Side-chain choices for a nanobody against ribosomal protein bS16

A surface that mixes oily side chains with acidic and basic ones poses a chemical problem: a binder must cover the nonpolar parts while leaving nearby charges access to water or a partner. Such a site lies on the target here, small ribosomal subunit protein bS16 from Bdellovibrio bacteriovorus. Every structure and every effect on binding below is computed, not measured.

Target sequence: MAVVIRLARMGAKHEPKYRVTVADSRRYVTGKFLDILGTYIPSPKGNDKKIELDLAKVEEWIKKGAQPTDRVKHVIKLAQAK

Starting nanobody (VHH): QVQLQESGGGLVQPGGSLRLSCAASGFSSSNYLMYWVRQAPGEGREWVSVINKDGDITYYADSVKGRFTIARDNVKNTLYLLMDSLKSDDTAVYYCAARPVVFRDLRAKPHWGQGTQVTVSS

Numbering runs sequentially along each chain and follows no antibody scheme. The binder's three variable loops are CDR1, CDR2 and CDR3. Each candidate is made from, and compared with, the best design so far.

Problem: The binder's Leu106, in CDR3, rests against target Ile36 and Gly38. Is L106F predicted to be beneficial, detrimental or neutral?

Solution: Beneficial by a large margin, and it is carried forward. Phe106 keeps both contacts, adds target Leu37, Glu52 and Asp54, and makes a backbone hydrogen bond to target Lys57. Binder Tyr59 also gains packing against target Lys64. The broad ring probably covers this stretch of strands more fully than leucine can.

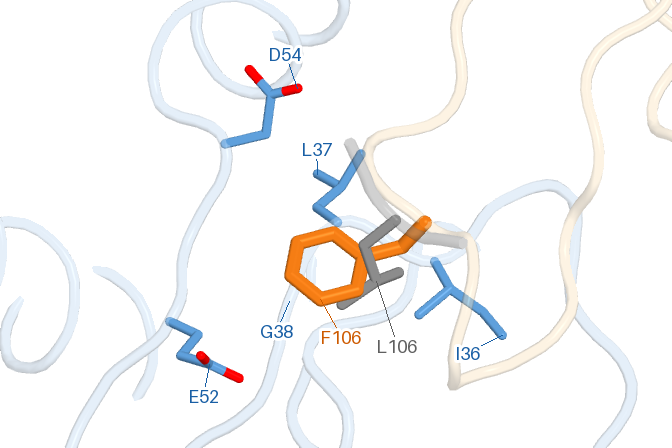
L106F near target Ile36, Leu37, Gly38, Glu52 and Asp54, with the old side chain gray, the new one orange and target residues blue. In every panel, a dashed line is a polar contact in that particular model; only those that persist from model to model count as bonds in the text.

Problem: In the binder's CDR2, Val50 touches target Trp61 and Asn52 touches target Leu34. Is V50I with N52F a predicted gain, loss or wash?

Solution: A large loss. No reliable bound arrangement emerges. The bulkier side chains may crowd the interface, but this pair cannot show which is responsible.

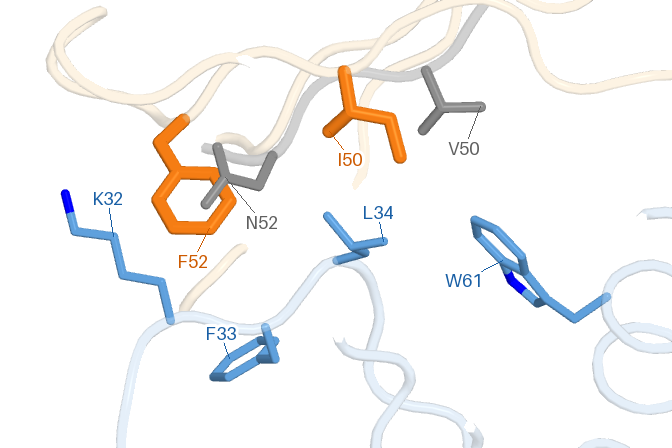
V50I and N52F with target Lys32, Phe33, Leu34 and Trp61.

Problem: The binder's Phe103, in CDR3, lies against target Met10, Arg19 and Thr39. Is F103I expected to make the binder stickier?

Solution: Yes, stickier in the prediction, and it joins L106F in the best design so far. Ile103 touches the same three residues, while binder Asn52 gains a hydrogen bond to the backbone of target Phe33. The smaller side chain may let the binder settle more comfortably.

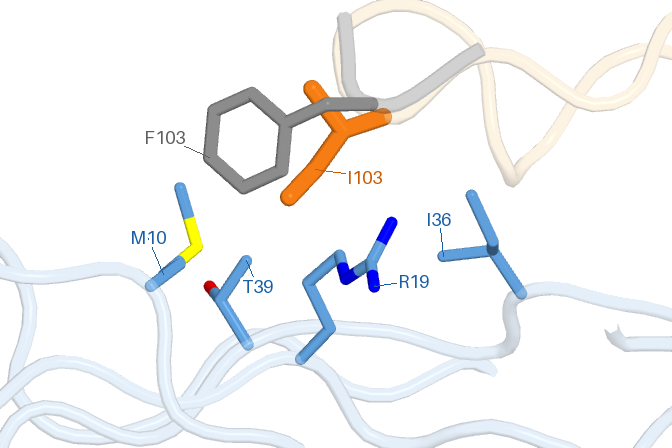
F103I with target Met10, Arg19, Ile36 and Thr39.

Problem: The binder's Ile57, in CDR2, sits among target Arg27, Lys32, Phe33 and Leu34. What happens to predicted binding with I57N?

Solution: It gets much weaker, and the binder cannot be placed with confidence. A polar amide is probably a poor match for the nonpolar groups here, which include the hydrocarbon stems of arginine and lysine.

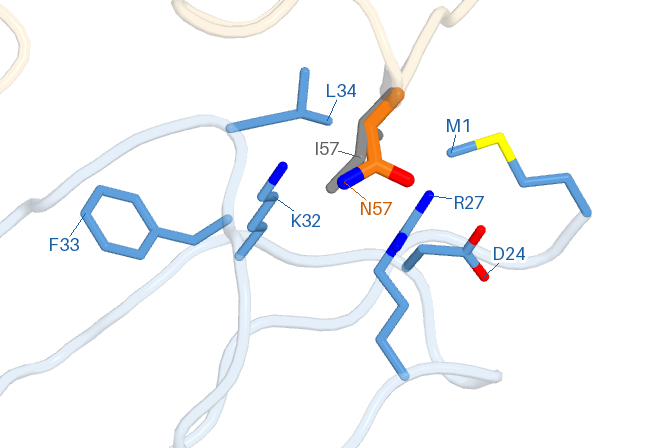
I57N laid onto the earlier pose, near target Arg27, Lys32, Phe33 and Leu34.

Problem: Binder Val50 leans on target Trp61, a helix residue. Which predicted label fits V50D: beneficial, detrimental or neutral?

Solution: Strongly detrimental, with no dependable model of the complex. Pressing a carboxylate against tryptophan would likely strip away its water without supplying a good charge partner.

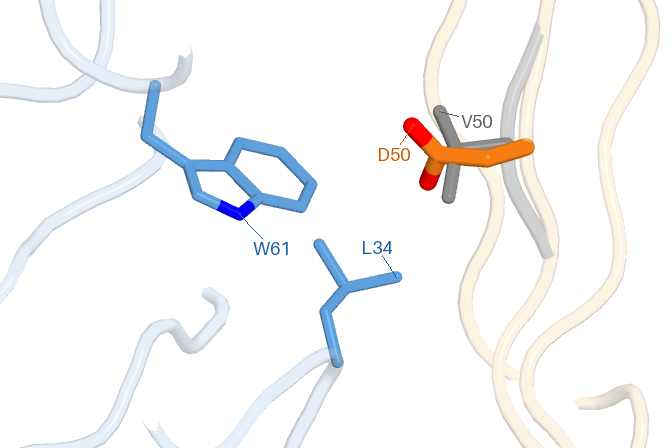
V50D laid onto the earlier pose, near target Leu34 and Trp61.

Problem: The binder's Arg99, in CDR3, forms a salt bridge with target Asp35 and touches the like-charged target Lys57. Does R99E compute as a gain, a loss or a wash?

Solution: A heavy loss, leaving the binding geometry uncertain. Glutamate could in principle attract Lys57, but giving up the salt bridge and facing Asp35 with a negative charge apparently matters more.

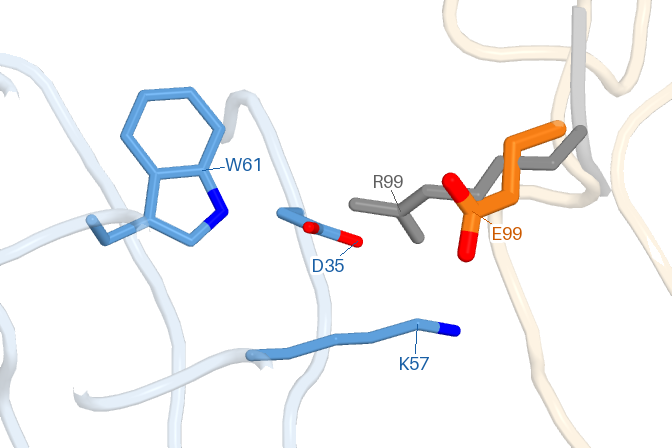
R99E laid onto the earlier pose, near target Asp35, Lys57 and Trp61.

Problem: R99D puts a shorter acid in place of the same binder arginine, beside target Asp35 and Lys57. Is the modelled binder stickier?

Solution: No, it is predicted to be far less sticky and finds no convincing placement. Both acids fare badly, which suggests that adjusting length cannot make up for reversing the charge.

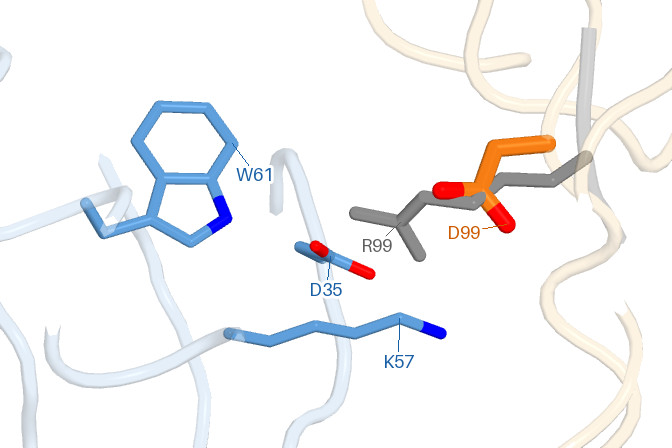
R99D laid onto the earlier pose, near target Asp35, Lys57 and Trp61.

Problem: Binder Ile57 contacts target Arg27, Lys32, Phe33 and Leu34. How does computed binding respond to I57F?

Solution: It weakens sharply, and the complex is too uncertain to assign contacts. Phenylalanine is nonpolar too, so the position seems to depend on size and shape as well as oiliness.

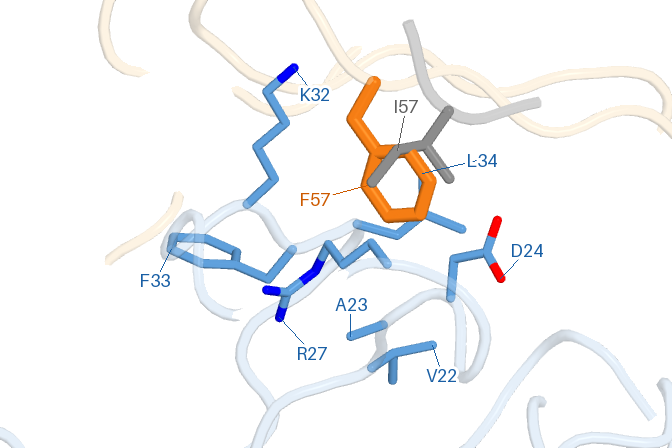
I57F with target Asp24, Arg27, Lys32, Phe33 and Leu34.

Problem: The binder's Asp54, in CDR2, grazes target Lys32, while its Phe106 covers target Ile36 to Gly38 and Glu52 to Asp54. Is D54L with F106L expected to be beneficial, detrimental or neutral?

Solution: Detrimental. Leu54 has no steady partner, and Leu106 retains only target Gly38 and the backbone hydrogen bond to target Lys57. Binder Ala108 loses its own backbone bond to that lysine, although binder Ile103 gains target Ile36. The earlier L106F result points to the missing ring as a likely cause, while the effect of D54L is not isolated.

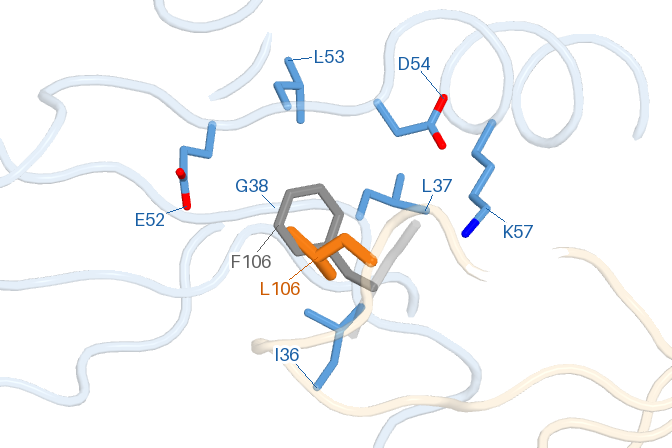
F106L with target Ile36 to Gly38, Glu52 to Asp54, and Lys57.

Problem: The binder's Tyr59, in CDR2, touches target Val3, Trp61 and Lys64 and hydrogen-bonds to that lysine's backbone. Binder Phe106 spans the segments around target Leu37 and Leu53. Is Y59G with F106H a predicted gain, loss or wash?

Solution: A large loss, with no trustworthy pose. Glycine removes a whole side chain, and histidine offers a smaller, more polar ring. Either or both could be responsible.

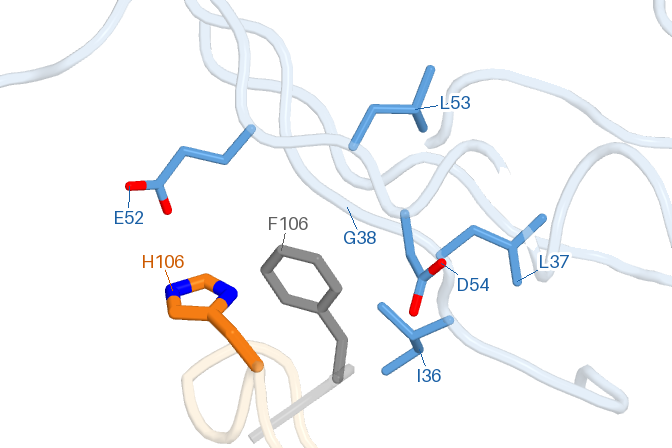
F106H laid onto the earlier pose, near target Ile36 to Gly38 and Glu52 to Asp54.

Problem: Binder Val50 meets target Trp61, and binder Val102, in CDR3, only brushes target Ile36. Are V50I and V102S together predicted to make the binder stickier?

Solution: Yes, stickier as modelled, and both are carried forward. Ile50 reaches target Lys64 as well as Trp61, whereas Ser102 still only skims Ile36. The extra packing is a plausible cause, though neither substitution is tested alone. Since Ile50 can be accommodated, N52F becomes the likelier culprit in the earlier pair.

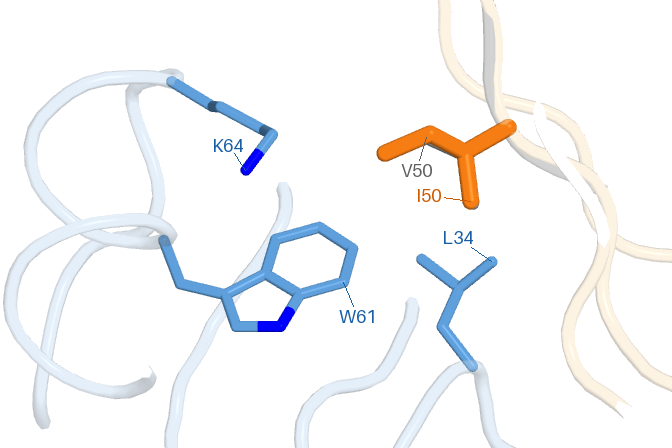
V50I with target Leu34, Trp61 and Lys64.

Problem: Binder Ile57 still nestles against target Arg27, Lys32, Phe33 and Leu34. What happens to predicted binding with I57Y?

Solution: It gets much weaker. Tyr57 keeps only Leu34 of those partners and reaches target Ala23 and Asp24, hydrogen-bonding to the latter's backbone. Elsewhere, binder Leu33 loses target Leu34, binder Asn52 loses its bond to target Phe33, and binder Asp56 loses a salt bridge with target Arg27. The ring appears to disturb its neighbors more than one new hydrogen bond can repay.

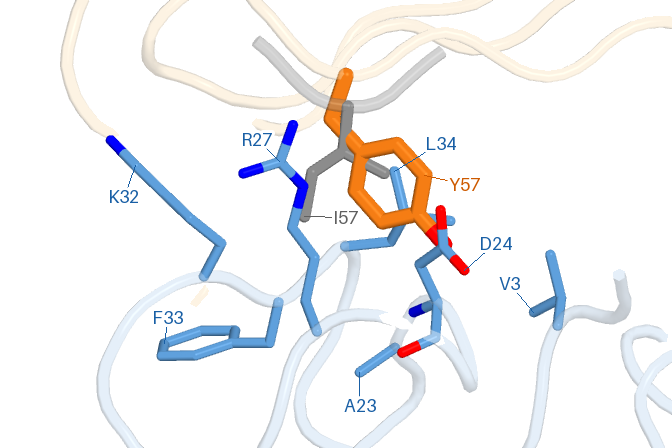
I57Y with target Ala23, Asp24, Arg27, Lys32, Phe33 and Leu34.

Problem: Binder Asp54 now rests against target Lys32. Choose a predicted label for D54E: beneficial, detrimental or neutral.

Solution: Neutral, so the best design so far keeps aspartate. Glu54 touches the same lysine with the same charge, and there seems to be room for its extra carbon.

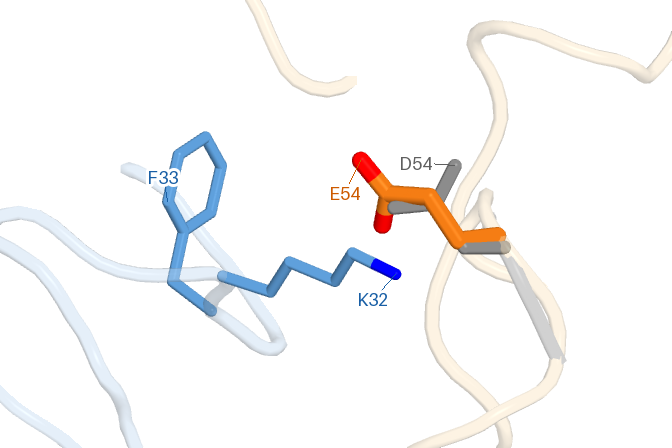
D54E with target Lys32 and Phe33.

Problem: The binder's Leu33, in CDR1, lies against target Leu34 and Asp35. Is L33V a computed gain, loss or wash?

Solution: A large loss. Val33 scarcely reaches either residue, and the hydrogen bonds from binder Asn52 to target Phe33 and from binder Ala108 to target Lys57 disappear. Leucine's reach probably helps seat the neighboring loops.

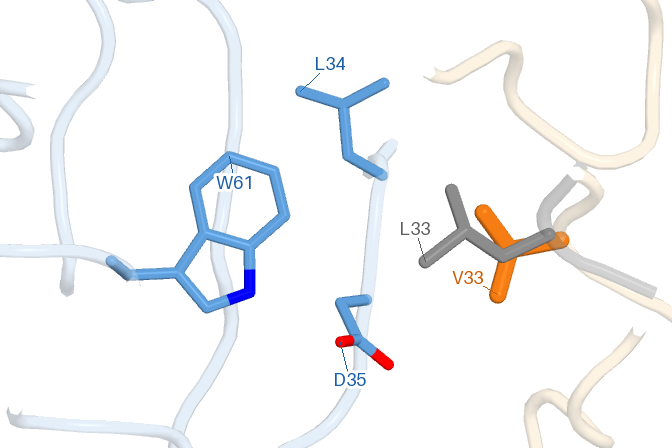
L33V with target Leu34, Asp35 and Trp61.

Problem: Binder Arg99 pairs with target Asp35 beside Lys57, and binder Ser102 lightly touches target Ile36. Is R99V with S102G expected to make the binder stickier?

Solution: No, far less sticky in the prediction, with no well-defined complex. Losing the salt bridge fits the other results at position 99, but glycine may also loosen CDR3.

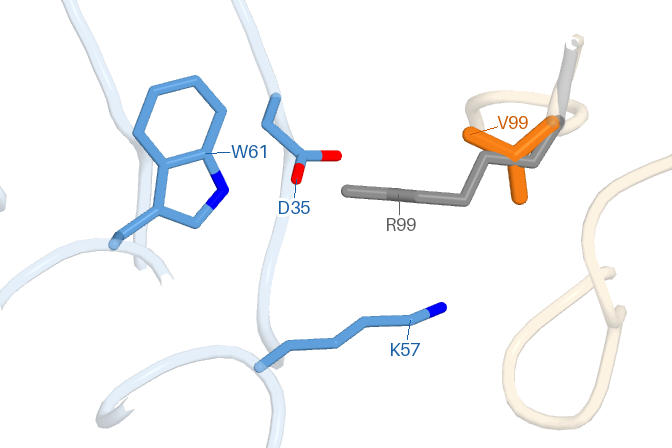
R99V laid onto the earlier pose, near target Asp35, Lys57 and Trp61.

Problem: Binder Ile103 now contacts target Met10, Arg19, Ile36 and Thr39. What happens to modelled binding with I103F?

Solution: It gets weaker. Phe103 holds only Met10 and Arg19, and binder Asn52 loses its hydrogen bond to target Phe33. This mirrors F103I and supports the idea that fit at position 103 influences how CDR2 sits.

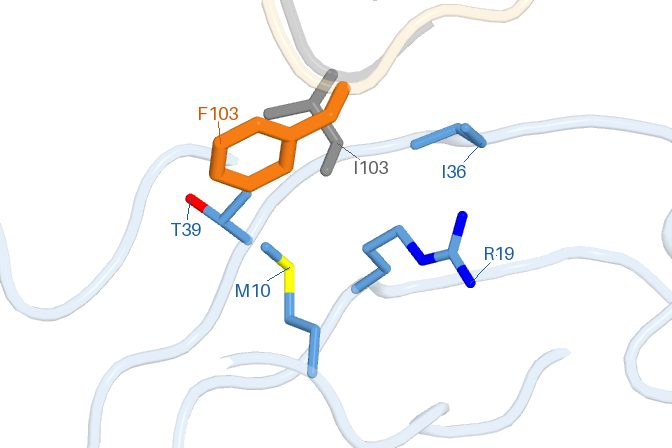
I103F with target Met10, Arg19, Ile36 and Thr39.

Problem: Binder Ile57 touches target Arg27 and Lys32 to Leu34, while binder Arg99 bridges to target Asp35. Is I57K with R99H predicted to be beneficial, detrimental or neutral?

Solution: Strongly detrimental, and the binder's position is unresolved. Lysine brings positive charge near two basic target residues, and histidine is shorter than arginine and mostly uncharged. Both are plausible costs that this candidate cannot separate.

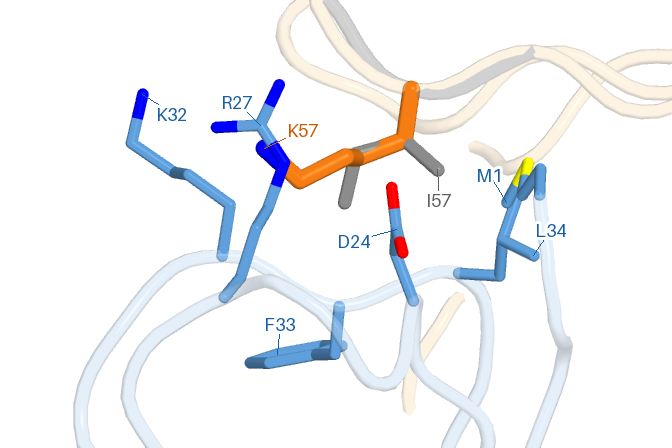
I57K laid onto the earlier pose, near target Arg27, Lys32, Phe33 and Leu34.

The best design overall carries V50I, V102S, F103I and L106F. It is predicted to bind far better than the start, with a confidently modelled interface.

Final sequence: QVQLQESGGGLVQPGGSLRLSCAASGFSSSNYLMYWVRQAPGEGREWVSIINKDGDITYYADSVKGRFTIARDNVKNTLYLLMDSLKSDDTAVYYCAARPVSIRDFRAKPHWGQGTQVTVSS

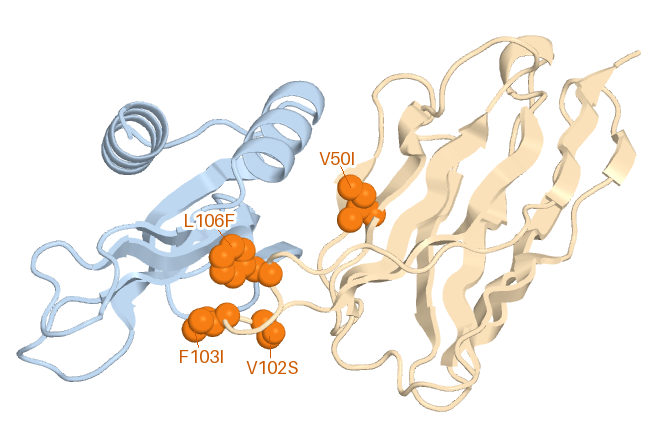
The whole final complex, with the target pale blue, the binder pale orange and side chains that differ from the start as orange spheres.

Against this target, the predictions favor nonpolar side chains matched in shape to each patch. On the binder, that means phenylalanine at 106 across the target's strands, isoleucine at 103 beside target Met10, isoleucine at 57 against target Arg27 and Lys32 to Leu34, and leucine at 33 to reach target Leu34 and Asp35. Target Trp61 and Lys64 are covered by binder Ile50 and Tyr59, although the evidence for those two comes from paired substitutions.

Among polar contacts, the predictions favor arginine at binder position 99, opposite target Asp35, and the better designs keep the hydrogen bond from binder Asn52 to the target backbone. Binder position 54 accepts either acid, and 102 makes little contact. The choices to avoid, as modelled, are aspartate at 50, either acid at 99, an amide or aromatic ring at 57, phenylalanine at 103, and shrinking to valine at 33 or leucine at 106.